# Designing a nanobody against L-rhamnose mutarotase

Target, L-rhamnose mutarotase from Bacteroidota: MNYRAFRMKLKPGCIVEYKKRHDAIWAELENQFKAQGIYKYVILIDEETHTLFAYQETEPTTAIYPQDMGLMQKWWDYMADLMEVHPNNKPIVVPLKEMYCMKQIF

Starting nanobody, numbered sequentially along the chain: QVQLVESGGGLVQPGGSLRLSCAASRSISEFLLVGWYRQAPGKERESVASHNKDGKAYYADSVKGRFTISRDNAKNTVYLQMNSLKPEDTAVYYCTTEKNFFGDESWGQGTQVTVSS

Predicted structure:
Amino acid sequence: MNYRAFRMKLKPGCIVEYKKRHDAIWAELENQFKAQGIYKYVILIDEETHTLFAYQETEPTTAIYPQDMGLMQKWWDYMADLMEVHPNNKPIVVPLKEMYCMKQIF
Amino acid sequence: QVQLVESGGGLVQPGGSLRLSCAASRSISEFLLVGWYRQAPGKERESVASHNKDGKAYYADSVKGRFTISRDNAKNTVYLQMNSLKPEDTAVYYCTTEKNFFGDESWGQGTQVTVSS
Repeated sequence: MNYRAFRMKLKPGCIVEYKKRHDAIWAELENQFKAQGIYKYVILIDEETHTLFAYQETEPTTAIYPQDMGLMQKWWDYMADLMEVHPNNKPIVVPLKEMYCMKQIF
Repeated sequence: QVQLVESGGGLVQPGGSLRLSCAASRSISEFLLVGWYRQAPGKERESVASHNKDGKAYYADSVKGRFTISRDNAKNTVYLQMNSLKPEDTAVYYCTTEKNFFGDESWGQGTQVTVSS
């Protein structure tokens, strides 16, 4: 039911390396995402523009989830050479607005 | 929702100093990041300084050595000390906080800093 979507920008020439690093994503980082209630997380690329599109489905946030700043900072530092980032190496993220959602009742 | 109120902006001569304050409506010790962005006329908003939960600070290259971010968790306040100000520093400065890694930023209304030339 709950979801978020956003875009990020990959540097030219970095598509293969970006995918390689995510294919070998750290188990601790995935565990952190699951602990935050993220149960589906897809990153897609428009190769022509080097635009990454991320989509996450999340559980309603009724629980307190631990967040490991040190682990996340290590991942940002590790990925920063491939993408457009803030001075702290967090990727520059632009949230996307919903323009259509076919109703689904479950 | 956290409310953020900036203060301390104003008009200053080149080479001068200002200290910006950002009062938060609730504890900021729980936030992963606090920071300052600025937006000059006709330009996109840019991150100037950030301070993470572990006490590390990060700065844009254009302000490194001149600006210092700090926080006072007991007062729920974030500061930006701006020294050696240049006309290029003229902008609206926004205080920001982030609770998690994937968004949910809170923003203040901004405070104008003008470095006269």

All structures and outcomes here are computed predictions, untested by experiment.

## Variant 1: Tyr58Arg

Q: With the starting nanobody as the reference, what does Tyr58Arg in CDR2 do?

A: It is predicted to weaken binding sharply. Tyr58 rests against Asn88 in a target loop, whereas the arginine variant cannot be placed on the target with confidence. A flexible, charged chain may be a poor stand-in for the flat ring.

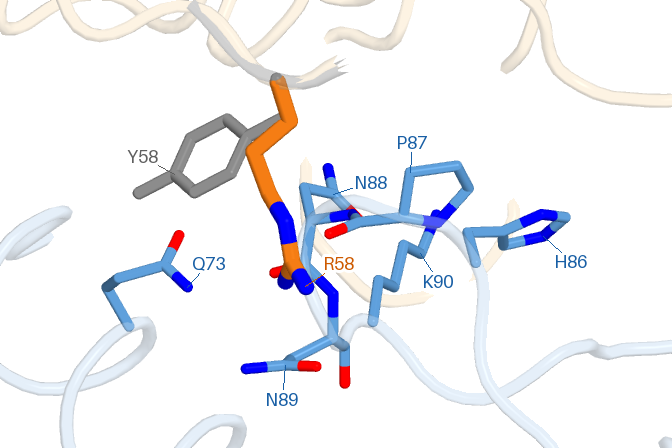
Tyr58Arg overlaid on the reference pose near target Pro87, Asn88 and Lys90, with the old side chain gray, the new one orange and target residues blue. The close-ups each come from a single predicted structure, whose polar contacts are dashed; the text counts only contacts that most of the models share.

## Variant 2: Leu32Glu

Q: How does the nanobody fare with Leu32Glu in CDR1?

A: The modelled interface deteriorates badly. Leu32 lies against the target's Gln67 and Met69, and with glutamate no reliable pose emerges. Pressing a charge against methionine's nonpolar side chain is probably costly.

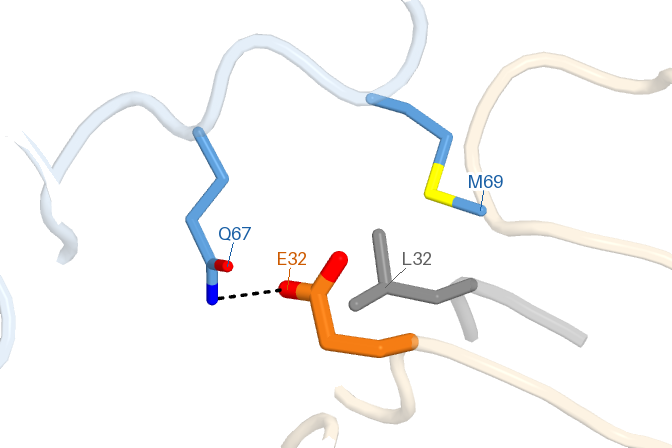
Leu32Glu with target Gln67 and Met69.

## Variant 3: Leu32Asp

Q: What about Leu32Asp, a shorter acid at the same CDR1 position?

A: It is inferior by the score. Leucine's contacts with target Gln67 and Met69 again give way to an uncertain pose, suggesting a preference for a nonpolar residue. The contacts do not show why aspartate costs less than glutamate.

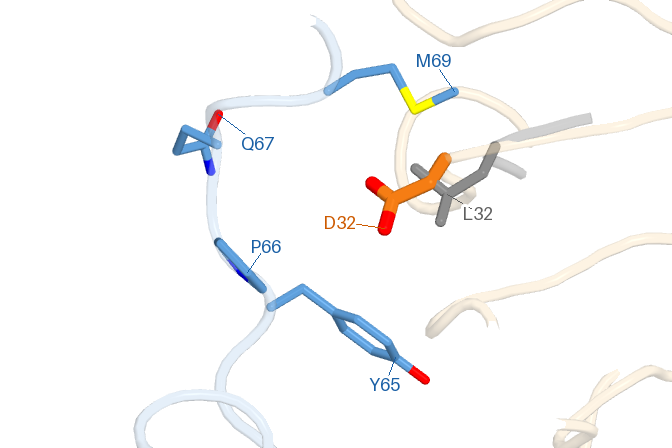
Leu32Asp with target Tyr65, Pro66, Gln67 and Met69.

## Variant 4: Phe102Leu

Q: What follows when Phe102Leu exchanges a CDR3 ring for a branched chain?

A: The modelled interface improves, and this variant becomes the reference. Phe102 sits among the target's Arg4, Phe6, Phe33, Ile38, Tyr41 and Gln56. Leu102 keeps only Ile38 as a packing partner, but its backbone now hydrogen-bonds to Arg4. The smaller side chain may let the loop settle more comfortably, even though it touches less of the target.

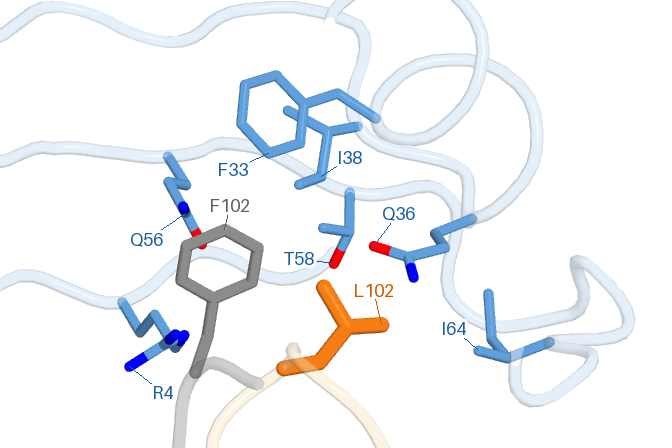
Phe102Leu with target residues including Arg4, Phe33, Ile38 and Gln56.

## Variant 5: Tyr58Glu

Q: How does Tyr58Glu, a negative charge in CDR2, compare with the reference?

A: It is far inferior by the score. In the current reference, Tyr58 leans on target Pro87 as well as Asn88; with glutamate, the pose is unresolved. Both signs of charge fare poorly, so losing tyrosine itself may be the problem.

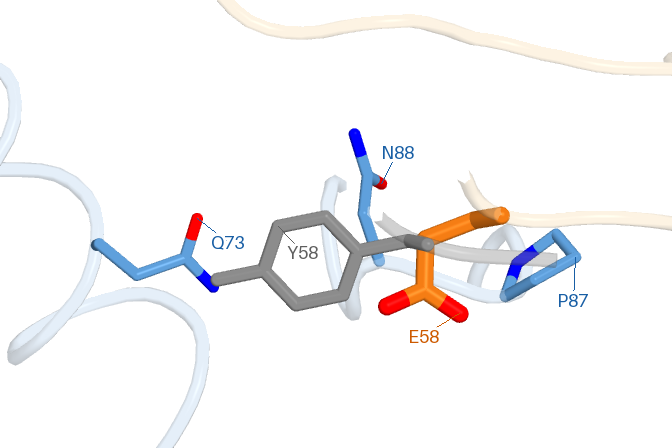
Tyr58Glu with target Gln73, Pro87 and Asn88.

## Variant 6: Gly103Pro

Q: What is the effect of Gly103Pro in CDR3?

A: This substitution is expected to hurt a great deal. Gly103 only grazes the target's Arg4, yet the proline variant has no dependable pose. Glycine allows backbone angles that proline forbids, and the loop may need them to position neighbouring Leu102.

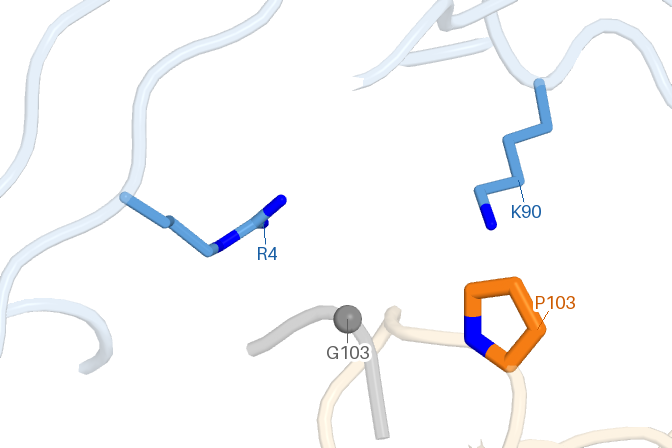
Gly103Pro overlaid on the reference pose near target Arg4 and Lys90.

## Variant 7: Phe101Tyr

Q: Phe101Tyr adds a hydroxyl to a CDR3 ring. With what result?

A: It is predicted to impair binding severely. Phe101 nestles among Gln32, Met69, Met72 and Trp76, all in target helices, while the tyrosine variant finds no convincing placement. This largely hydrophobic site may offer no partner for a polar group.

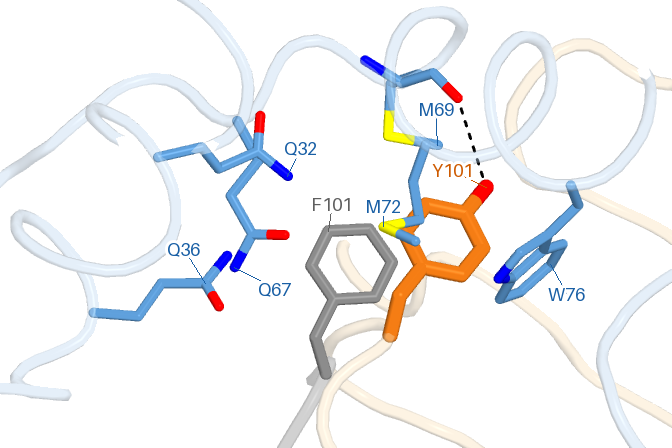
Phe101Tyr with target residues including Gln32, Met69, Met72 and Trp76.

## Variant 8: Leu102Tyr

Q: Where does Leu102Tyr in CDR3 stand against the reference?

A: It is markedly inferior by the score. Like leucine, tyrosine touches target Ile38 and makes a backbone hydrogen bond to Arg4, so the contacts do not explain the drop. Together with the phenylalanine comparison, it suggests that rings suit this position less well.

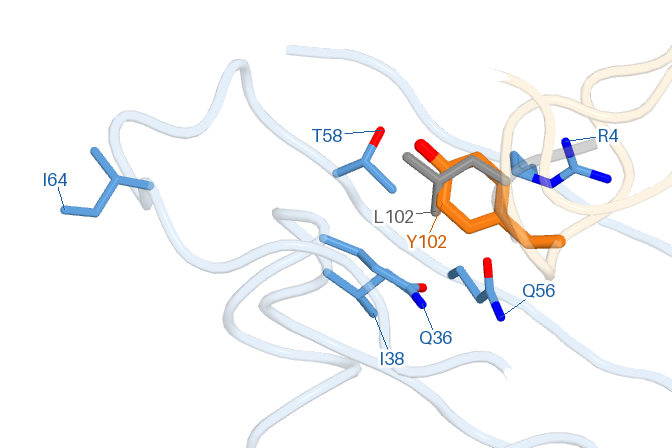
Leu102Tyr with target residues including Arg4, Gln36 and Ile38.

## Variant 9: Tyr58Ile

Q: What happens with Tyr58Ile, a nonpolar substitution in CDR2?

A: Binding is predicted to weaken greatly. Tyrosine's packing against target Pro87 and Asn88 is gone, and no trustworthy pose takes its place. Hydrophobicity alone seems insufficient; aromatic rings often stack well on proline, which isoleucine cannot imitate.

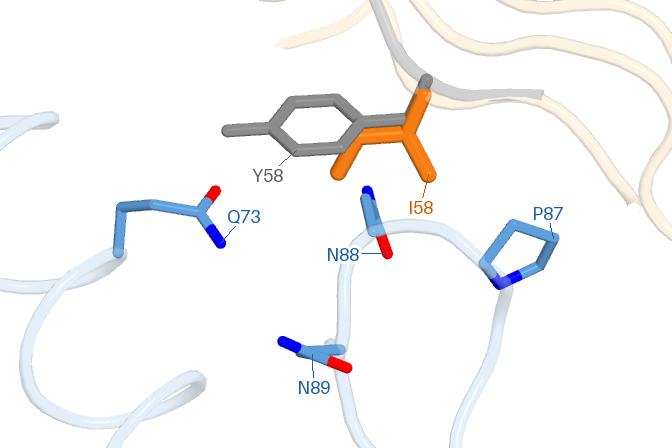
Tyr58Ile overlaid on the reference pose near target Gln73, Pro87, Asn88 and Asn89.

## Variant 10: Leu102Trp

Q: How does the interface respond to Leu102Trp in CDR3?

A: The modelled interface deteriorates substantially. Trp102 reaches the target's Arg4, Phe6, Phe33, Ile38, Tyr41 and Gln56, much as phenylalanine does, and hydrogen-bonds to Gln36. However, leucine's backbone bond to Arg4 disappears, as does a hydrogen bond from the nanobody's Ser50 to target Asn88. Accommodating the bulky ring may shift the nanobody at the expense of contacts elsewhere.

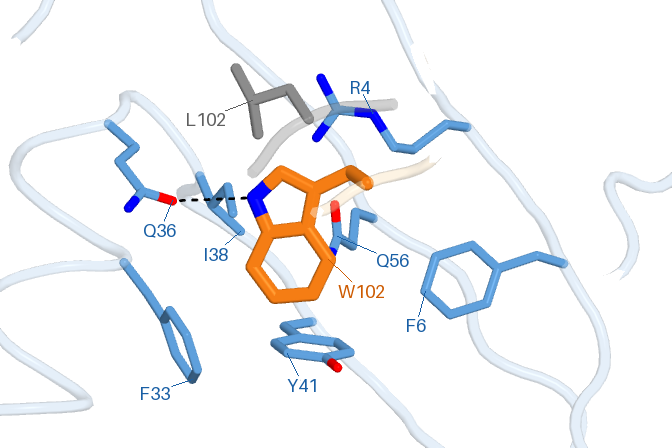
Leu102Trp with target residues including Arg4, Phe33, Gln36, Ile38 and Tyr41.

## Variant 11: Tyr58Leu

Q: What does Tyr58Leu, with a differently branched chain, do in CDR2?

A: It is expected to hurt considerably. Without tyrosine against target Pro87 and Asn88, the nanobody's placement is once more uncertain. Charged and aliphatic replacements behave alike, pointing to a need for the ring, its hydroxyl or both.

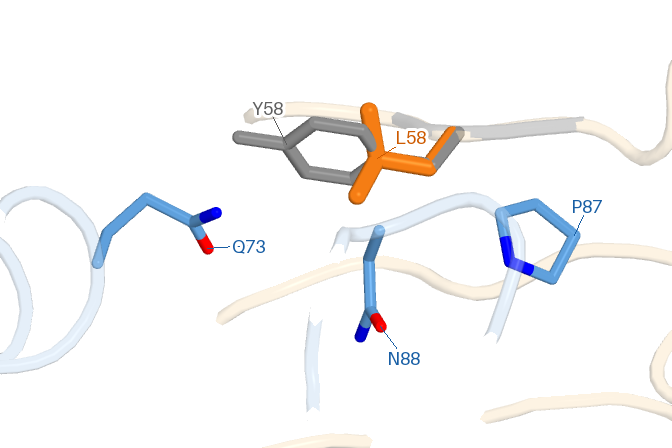
Tyr58Leu overlaid on the reference pose near target Gln73, Pro87 and Asn88.

## Variant 12: Tyr59Pro

Q: One residue along CDR2, what comes of Tyr59Pro?

A: The variant is much inferior by the score. Either residue merely brushes target Pro87, but with proline the nanobody's Ser50 loses its hydrogen bond to target Asn88. Removing tyrosine and constraining the backbone may disturb how CDR2 meets this target loop.

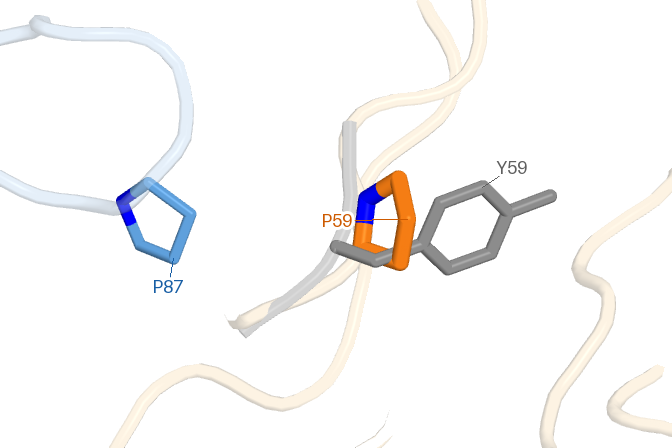
Tyr59Pro with target Pro87.

## Variant 13: Tyr59Asn

Q: And Tyr59Asn, a small polar residue at that CDR2 position?

A: It is predicted to impair binding, though less than proline. The glancing contact with target Pro87 persists, leaving the decline unexplained by contacts. Tyr59 may matter mainly for supporting the nanobody's own structure.

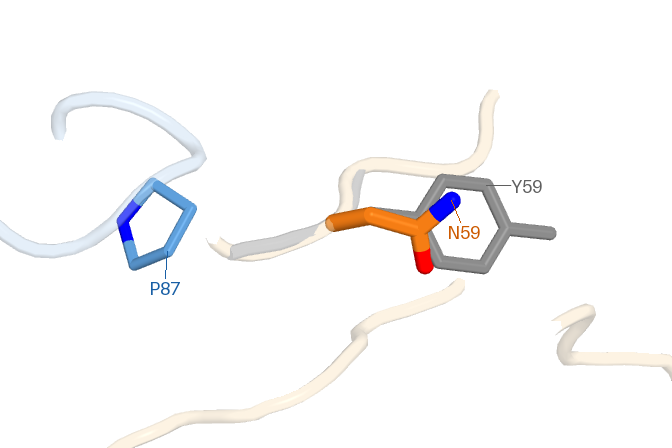
Tyr59Asn with target Pro87.

## Variant 14: Asn100Asp

Q: What does Asn100Asp, an amide-to-acid swap in CDR3, change?

A: The modelled interface deteriorates. Asn100 has no consistent target partner in the reference, and Asp100 only skims target Gln36 and Gln67. The nanobody's Leu33 also gains contact with target Trp76. These additions do not account for the outcome, although a charge with no counterpart could be a liability.

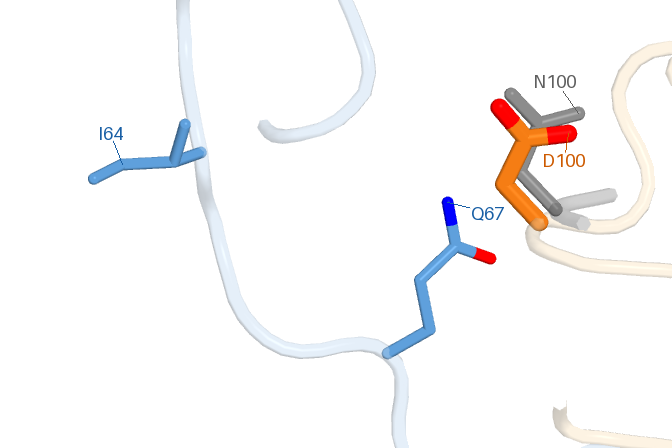
Asn100Asp with target Ile64 and Gln67.

## Variant 15: Gly103Arg

Q: How does Gly103Arg, which adds a long charged chain to CDR3, perform?

A: It is predicted to weaken binding by a wide margin. Where glycine grazes target Arg4, arginine hydrogen-bonds to the backbone of target Gln36 and Glu59 and lies against Thr58. The nanobody's Phe31 and Lys99 pick up target Ile64, and its Tyr37 hydrogen-bonds to target His86.

Meanwhile, the nanobody's Ser50 loses its bond to target Asn88, and its Leu102 leaves target Ile38. This looks like a rearrangement whose gains do not repay its losses. As with proline, the loop may depend on glycine's small size or flexibility.

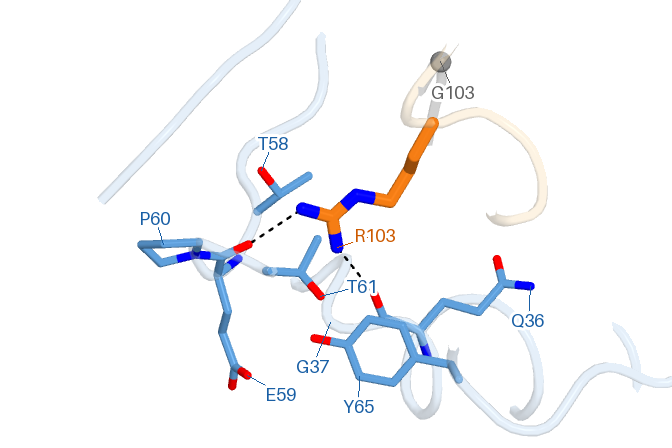
Gly103Arg with target residues including Gln36, Thr58 and Glu59.

## Variant 16: Lys53Asn

Q: What is the outcome of Lys53Asn in CDR2?

A: This substitution is expected to hurt. Both residues touch target Met69, but the nanobody's Asp54 loses contact with that methionine, while its Leu33 gains target Met69 and Trp76. The exchange gives no clear explanation; lysine's long hydrocarbon stem may simply suit methionine better than a short amide does.

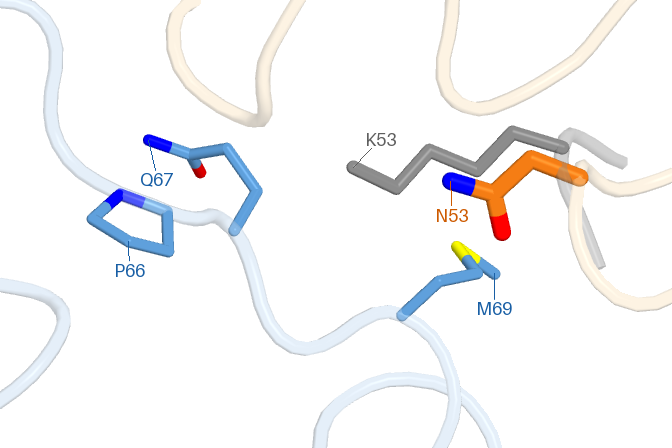
Lys53Asn with target Pro66, Gln67 and Met69.

## Variant 17: Phe101His

Q: How does Phe101His, a smaller and more polar ring in CDR3, compare?

A: The modelled interface deteriorates steeply. Phenylalanine's seat among target Gln32, Met69, Met72 and Trp76 is replaced by a pose too uncertain to interpret. Histidine and tyrosine both bring polar atoms, so the site appears to favor a wholly nonpolar ring.

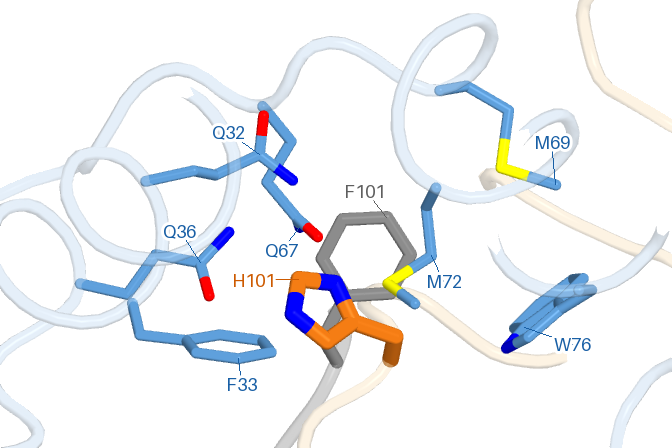
Phe101His with target residues including Gln32, Met69, Met72 and Trp76.

## Variant 18: Leu32Ile

Q: What results from Leu32Ile, which moves a side-chain branch in CDR1?

A: It is predicted to strengthen binding, and it becomes the reference. Leu32 touches target Met69 in the preceding reference, whereas Ile32 rests against Gln67. The nanobody's Asp54 also gains a hydrogen bond to the backbone of target Gly70. Unlike the acids, isoleucine keeps the position nonpolar, and its shape may let CDR1 and CDR2 seat better.

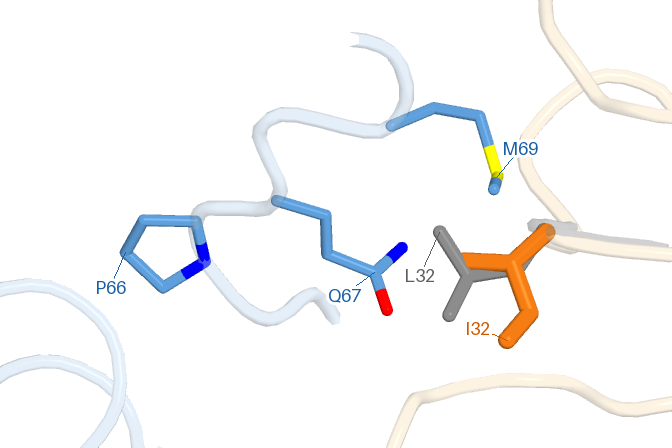
Leu32Ile with target Pro66, Gln67 and Met69.

## The resulting design

The best design carries Leu32Ile/Phe102Leu. It is far superior to the start by the score, although confidence in its predicted interface is only moderate.

Final sequence: QVQLVESGGGLVQPGGSLRLSCAASRSISEFILVGWYRQAPGKERESVASHNKDGKAYYADSVKGRFTISRDNAKNTVYLQMNSLKPEDTAVYYCTTEKNFLGDESWGQGTQVTVSS

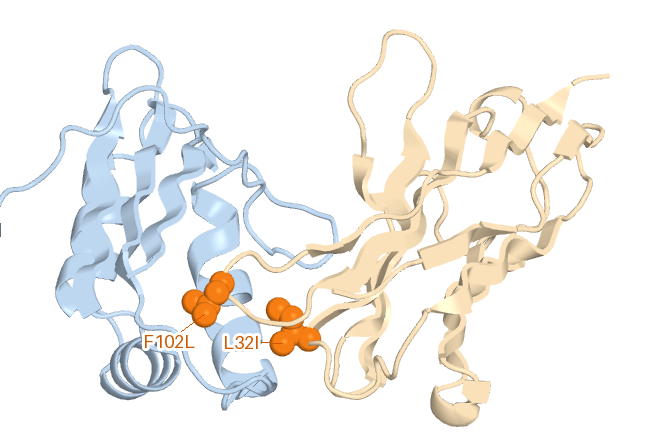
The final complex, with the target pale blue, the nanobody pale orange and the side chains changed by Leu32Ile/Phe102Leu as orange spheres.

## What this target wants from a binder

In CDR3, the predictions favor a nonpolar ring at 101, where phenylalanine meets target Gln36, Gln67, Met69, Met72 and Trp76. At 102 they favor compact leucine, touching target Ile38 with its backbone bonded to Arg4. Glycine is preferred at 103 and neutral asparagine at 100.

Around target Gln67 and Met69, they favor a branched hydrophobic residue at nanobody position 32, isoleucine above leucine, and lysine over asparagine at 53. Beside target Pro87 and Asn88, they favor tyrosine at both 58 and 59. The hydrogen bond from the nanobody's Ser50 to target Asn88 seems worth preserving, since its loss accompanies several large declines.

The final model also has a salt bridge from nanobody Glu98 to target Lys90, backbone bonds from nanobody Glu30 and Lys99 to target Gln67, and framework Tyr37 and Ser47 against target His86. No substitution probes these positions.

The predictions argue against acids at 32 and 100, charged or aliphatic residues at 58, proline or asparagine at 59, polar rings at 101, aromatic bulk at 102, and proline or arginine at 103. Overall, they favor modest changes in hydrophobic shape over larger side chains that merely reach more of the target.